# Fitting a minibinder to a plant dihydroorotate dehydrogenase

The site on this flowering-plant dihydroorotate dehydrogenase posed a mixed chemical problem. Aromatic and aliphatic side chains lay beside polar and acidic groups, so a binder had to cover greasy surface while compensating any polar atoms it took out of water.

Target sequence: MAASKGEEFVYRISTAGEWEALQKNESVFGGDLDKSSGFIHLSSLHQVKPTLQNFFSNVKVDLYLLQIDAKKLGDGLKYEVVDGSNSFPHFYGPSRSFAPLPLDAVTKAEKLSVSDGQFSCSLLN

Starting 87-residue minibinder: DKEEEKKLKKEKKLMKKLAKEFPDNKEVAEALKLRKKGLYVTENDVKRLAKAVKKAKKLGKDKHVMVMYAMQDGGLKGLMTFRIKAR

Computed backbone of the complex, before any changes:
Amino acid sequence: MAASKGEEFVYRISTAGEWEALQKNESVFGGDLDKSSGFIHLSSLHQVKPTLQNFFSNVKVDLYLLQIDAKKLGDGLKYEVVDGSNSFPHFYGPSRSFAPLPLDAVTKAEKLSVSDGQFSCSLLN
Amino acid sequence: DKEEEKKLKKEKKLMKKLAKEFPDNKEVAEALKLRKKGLYVTENDVKRLAKAVKKAKKLGKDKHVMVMYAMQDGGLKGLMTFRIKAR
């Protein structure tokens, strides 16, 4: 695989409760599903809308899009192929342990709006 | 409604076919268990799982293919990723 230059930002689709916990505790382990997977799920910018549409369309809680400084995640940020085609950014701790996402990596947080099945916020346009 | 029930029957049939095609695959068996717990599994998700199992067989022992699903079991909402292995 040709090496990509790496992205300046990666994104977390977060529930309001997760975002609140991150701010309170200065780090967050994500949800139980992240723990079961062994990493915190992140997205590249272009993956955010398809991920929201494909996987979050029936969610009844408020969602936030967190913009995350990829440099602050360092070696913990790994791009892994999912479904045989798309590389998603995943956040690991040392030796691929499960580690919390730090608040100081978050550069912006915006509440997602939903209108007519479409997600929006300023980070997405 | 009747349209949703029809989709669920089709999805159940596809999962059963997948289990029959790959009877020794632990990750297929685990996906079936999670589906019984209310995970949303579409026809496309079943096709993605089948492709992942076939690719894992090509990659061989100690390799895996990642497949991402949406999960709502027990009120949980979010993404879960399975590591599909040949065995």

All structures were computed, and changes in binding reflect a prediction model's assessment of each interface, not measurements. Each mutant was built on and compared with the working design, the best so far, and its mutations were kept only if it ranked better. Mutations always refer to the binder.

## The aromatic patch and its polar border

K55L+A70K+L76I changed binder K55, which grazed target G84, A70, which rested on target F55, and L76, which had no steady partner. The mutant ranked far worse, and no reliable complex was predicted. A70K may have forced a long, charged side chain against the ring, although it was not tested alone.

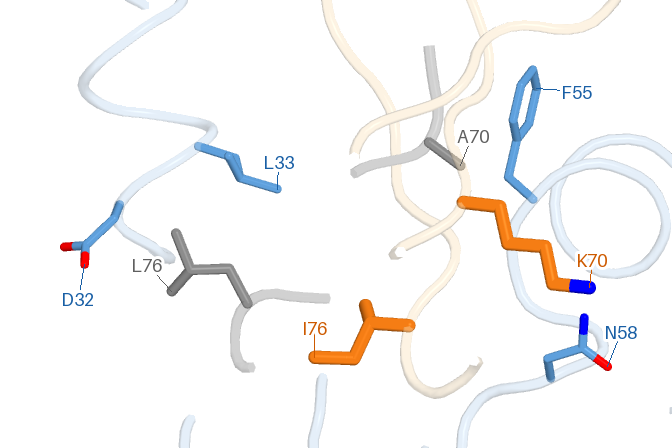
L76I and A70K are overlaid on the working design's pose near target D32, L33 and F55, with old side chains gray, new ones orange and target residues blue. These views use one predicted model apiece and draw its polar contacts as dashes; the discussion ignores those that don't recur across predictions.

In R48K+Q72K+L79A, binder R48 had formed a salt bridge with target D83, Q72 had no stable contact, and L79 had nestled against target H41, F55 and F56. The combination was predicted to weaken binding greatly, leaving the binder's position uncertain. Alanine probably left the space among those rings unfilled.

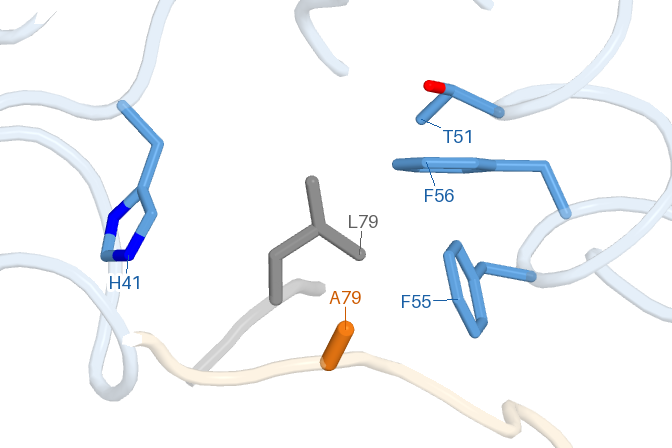
L79A is shown among target H41, T51, F55 and F56.

R48M+L79F+R83Y altered the same salt bridge and leucine, plus binder R83, which hydrogen-bonded to target Y92 and the S37 backbone. It ranked much worse, with no dependable placement. Phenylalanine is hydrophobic but may have been too bulky, and losing both arginines could also have mattered.

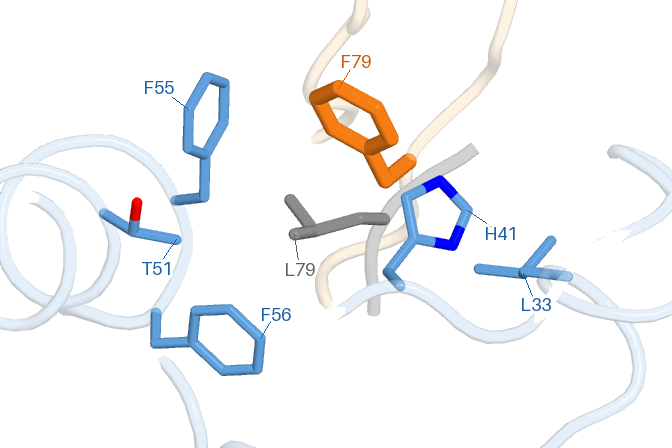
L79F is overlaid on the working pose beside target H41, F55 and F56.

L76A+K77Y+T81Y replaced the binder's unengaged L76, its K77, which lay against target V59, and its T81, which touched target F39 and hydrogen-bonded to H41 and, through its backbone, S37. The prediction was strongly deleterious, and the new contacts could not be trusted. Tyrosine carries its hydroxyl much farther out than threonine, so it plausibly overshot the histidine.

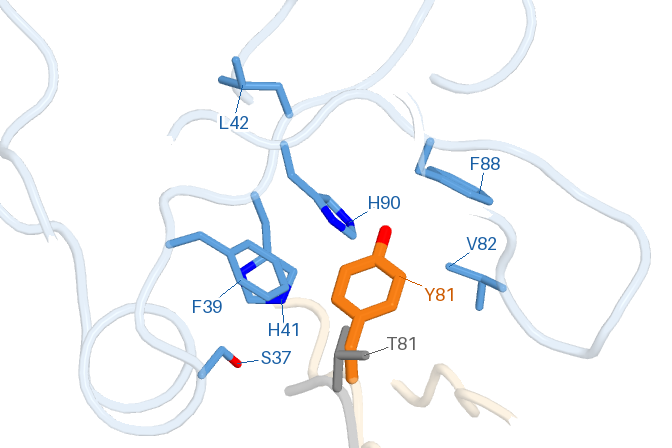
T81Y is shown with target S37, F39 and H41.

G78S+L79M+R83N changed the binder's second strand at L79, R83 and G78, which only brushed target L33 and F56. This mutant ranked far below the working design and had no convincing pose. Serine may have crowded the glycine position, while flexible methionine may have fitted less snugly than branched leucine.

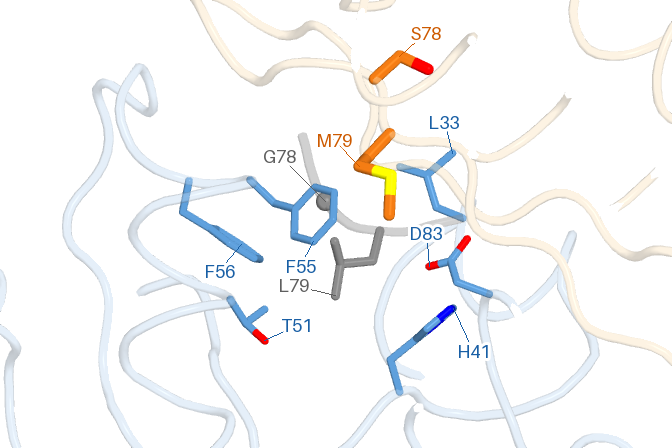
L79M and G78S are superimposed on the working pose near target L33, H41, F55 and F56.

## The binder's two strands

M66Y+M71A+K77V replaced K77 and two methionines of the binder's first strand. M66 had packed against target E80 and V82 and shared a backbone hydrogen bond with D83, while M71 had touched target L33. Binding was predicted to weaken sharply, with no clear arrangement of the chains. A rigid ring at position 66 might have disturbed the backbone pairing.

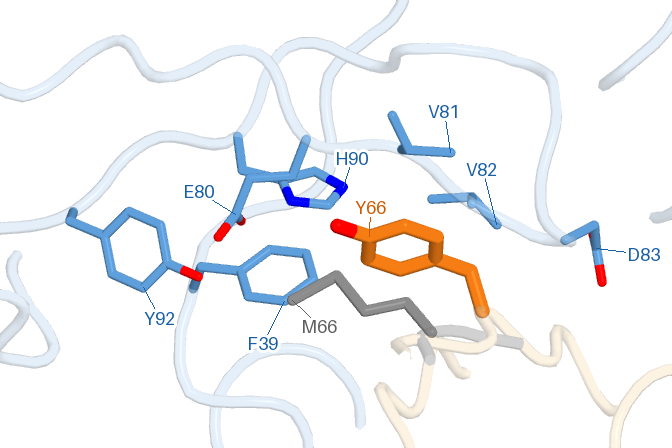
M66Y is overlaid on the working pose by target E80, V82 and D83.

M68N+L79S+R83S put small polar residues at binder L79, R83 and M68, which had leaned on target F55 and F88. It ranked far worse and could not be placed confidently. The likely cost was the loss of nonpolar cover for the target's aromatic rings.

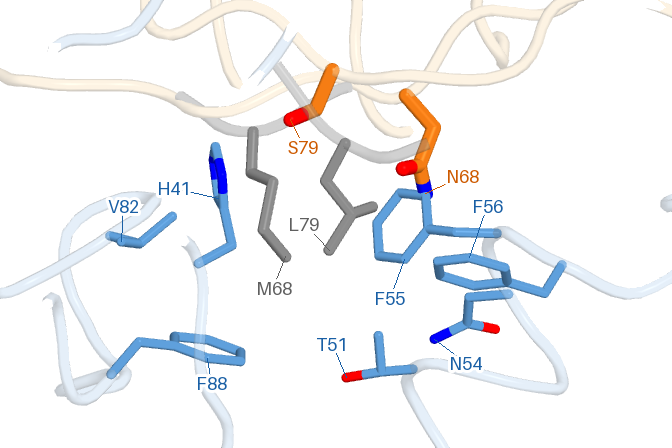
L79S and M68N are laid onto the working pose among target H41, F55, F56 and F88.

Y69F+L79F+T81Y removed the hydroxyl from binder Y69, which skimmed target F55, and enlarged binder L79 and T81, both in contact with target H41. The set was predicted to be highly deleterious and gave no credible complex. Two new rings may have crowded the histidine, and each had already appeared in a poorly ranked mutant.

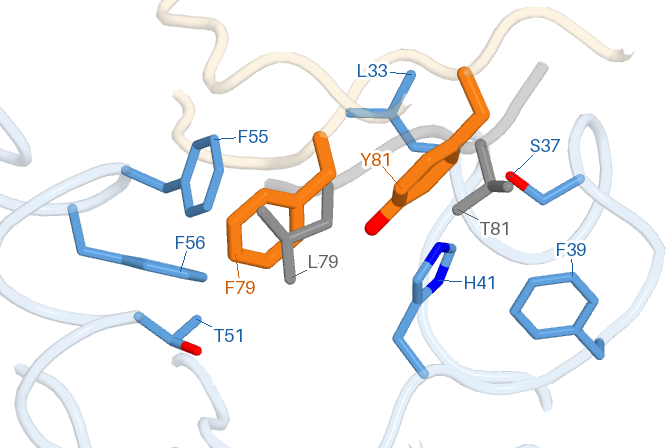
L79F and T81Y are overlaid on the working pose near target F39, H41 and F55.

## The loops and neighboring strand positions

D45R+L76D+K77V changed binder D45 and L76, neither in steady contact, and K77, which rested on target V59. The mutant ranked better and became the working design. Binder V77 now touched target F56 as well as V59, suggesting that a compact hydrophobic residue suited this spot. Binder R45 had no steady partner and D76 sat near the like charge of target D32, so contacts explained no benefit from those two, and no mutation was isolated.

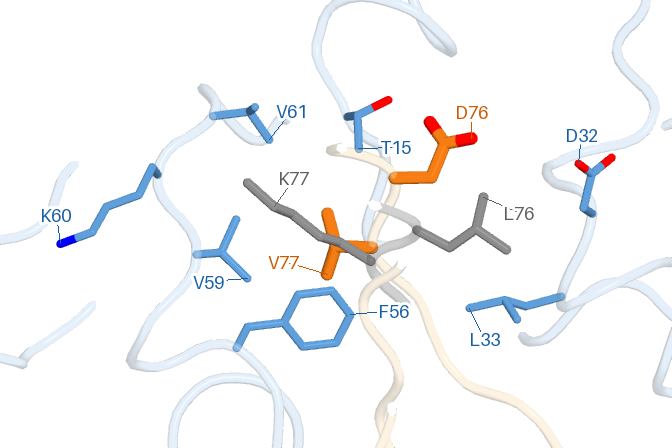
K77V and L76D are shown with target D32, L33, F56 and V59.

V41P+T42S+M68P altered three binder residues around target F55: V41 grazed it, T42 lay against it, and M68 touched both it and target F88. The result ranked much worse, without a trustworthy pose. Proline lacks an amide hydrogen and restricts the backbone, so it may have distorted the strand or loop.

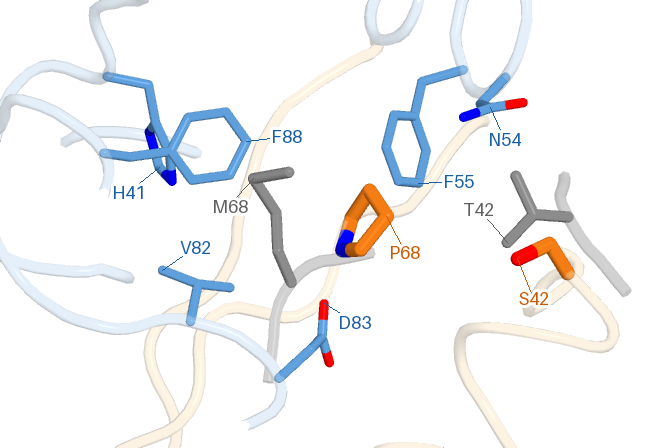
M68P and T42S are superimposed on the working pose near target F55, D83 and F88.

R48W+M68V+L79M replaced the binder's salt bridge to target D83 and two contacts with target F55, from M68 and L79. A large loss of binding was predicted, and the binder's placement was unresolved. Valine may have been too short to span target F55 and F88, though either companion mutation could have contributed.

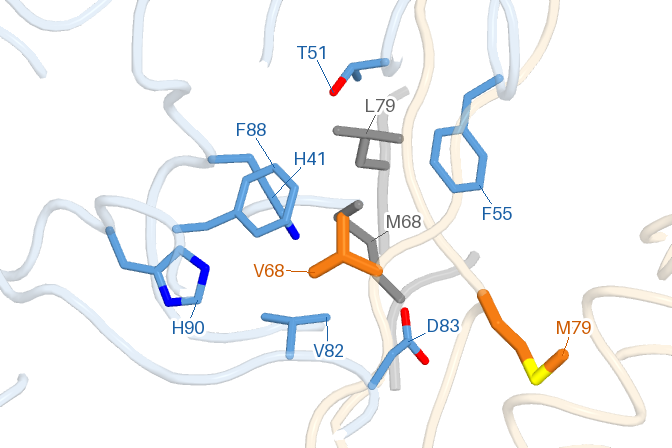
L79M and M68V are laid onto the working pose beside target H41, F55 and F88.

K55H+M66Y+R83E changed binder K55, near target G84, M66, on target E80 and V82, and R83, which now touched target F39 as well as S37 and Y92. It ranked far worse and yielded no reliable contacts. Tyrosine may again have fitted poorly, and glutamate added negative charge near an already acidic site.

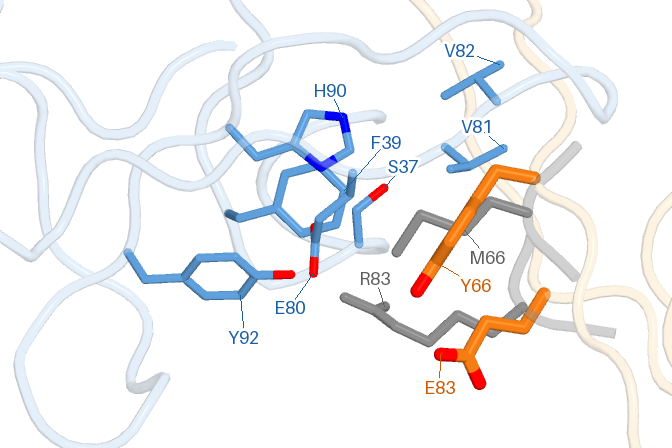
M66Y and R83E are shown with target S37, E80, V82 and Y92.

G78K+L79D+R83P revisited the binder's lightly engaged G78, hydrogen-bonding R83 and ring-facing L79, which now also made a backbone hydrogen bond with target H41. The mutations were predicted to be severely deleterious, with no settled pose. Burying aspartate among rings was probably costly, as was proline in a strand.

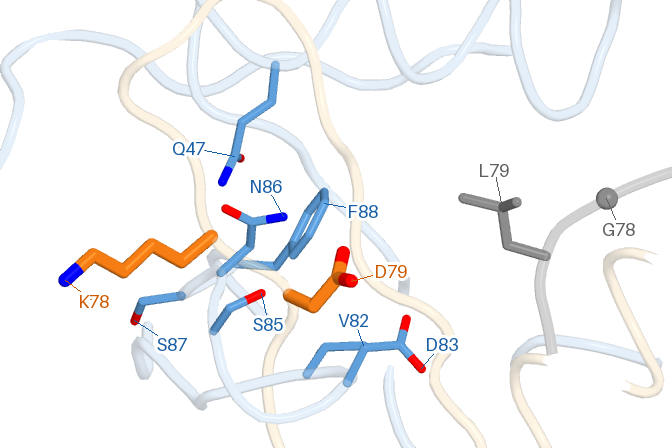
L79D and G78K are overlaid on the working pose with target V82, D83 and F88.

In V77Y+M80V+R83I, binder V77 had contacted target F56 and V59, M80 had covered target L33 and S36, and R83 had bonded to target S37 and Y92. This mutant ranked far lower, and its geometry was uncertain. Crowding in the loop, shorter reach at position 80 and lost hydrogen bonds were all possible causes.

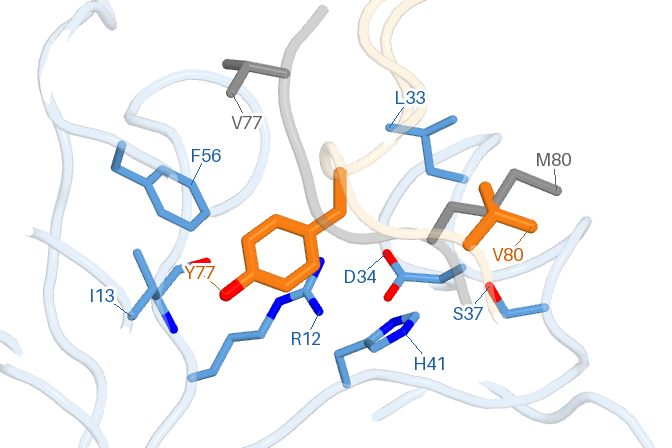
V77Y and M80V are superimposed on the working pose near target L33, S37 and F56.

## The acidic edge and the hydrophobic rim

R48E+V77I+R83K reversed the binder charge paired with target D83, enlarged the valine on target F56 and V59, and replaced the arginine at target S37, F39 and Y92. It ranked far better, and all three mutations were carried forward.

Binder E48 lay against target D83 despite their like charges, but binder R45 took over the salt bridge and also reached target F55. Binder M68 gained a backbone hydrogen bond to D83, and binder D76 no longer sat near target D32. I77 kept valine's partners, K83 only brushed target S37, and M80 lost target S36. The rearrangement around D83 plausibly outweighed these losses, although the credit could not be divided.

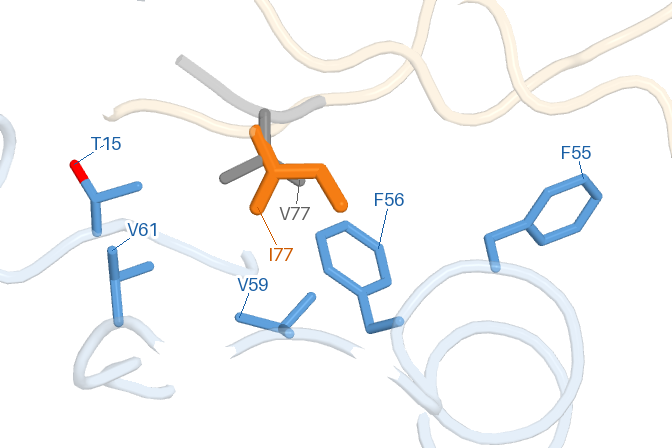
V77I is shown with target T15, F56, V59 and V61.

E48K+M66Y+L79A changed binder E48, beside target D83, M66, on target E80 and V82, and L79, now surrounded by target H41, T51, F55 and F56. Predicted binding fell steeply, and no confident complex emerged. Any benefit from removing the like-charge pair was probably overwhelmed by poorer packing in the strands.

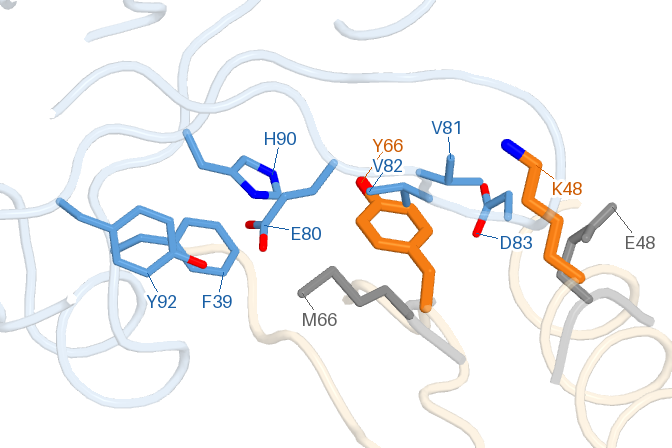
M66Y and E48K are laid onto the working pose near target E80, V82 and D83.

Y69M+I77V+K83R replaced binder Y69, which skimmed target F55, and reverted I77, on target F56 and V59, and K83, which barely reached target S37. The mutant ranked better and was kept. M69 remained peripheral, V77 added target T15 and V61, and R83 regained its hydrogen bond to the S37 backbone. Binder Q72 now lay on target F55 and F56 and bonded to the F55 backbone, while binder D73 left the like charge of target D32. Since opposite swaps at positions 77 and 83 had both accompanied gains, a better-seated loop seemed a likelier reason than either reversion alone.

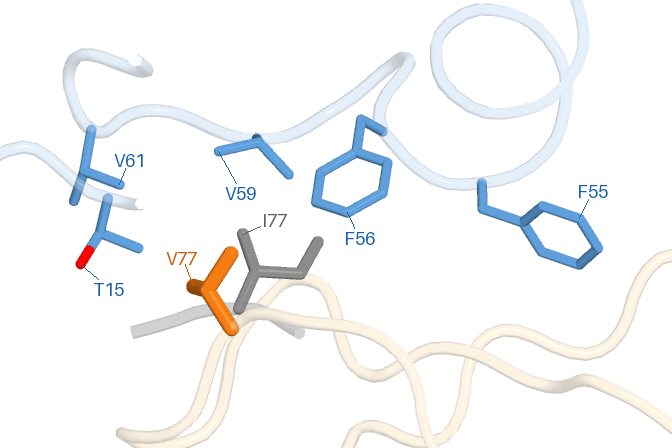
I77V is shown with target T15, F56, V59 and V61.

## The whole interface

That mutant was the best overall and ranked far better than the start, with a confidently predicted interface. Its net mutations were D45R+R48E+Y69M+L76D+K77V.

Final sequence: DKEEEKKLKKEKKLMKKLAKEFPDNKEVAEALKLRKKGLYVTENRVKELAKAVKKAKKLGKDKHVMVMMAMQDGGDVGLMTFRIKAR

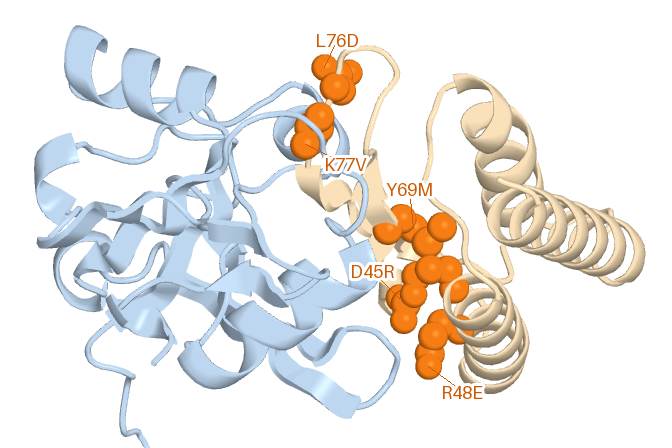
The final complex is shown with the target pale blue, the binder pale orange and side chains that differ from the start as orange spheres.

The predictions favored nonpolar, nonaromatic side chains over the target's F55, F56 and F88: leucine at binder position 79, methionine at 68, alanine at 70, and valine or isoleucine at 77. Binder M66 covered target E80 and V82, and binder M71 and M80 covered target L33. Around this core they favored threonine at 81 for target H41, backbone pairing with target D83, and an arginine within reach of that aspartate, supplied from position 45 in the best designs. Binder Q72 added hydrogen bonds to the backbone of target F55 and N58, and binder position 83 accepted arginine or lysine.

Because mutations always came in threes, the cautions apply to combinations. Every mutant that replaced binder L79, M68, M66 or T81 ranked far worse, so the predictions argued against putting bulky rings or prolines at those positions, or shortened, polar or charged side chains in the hydrophobic core.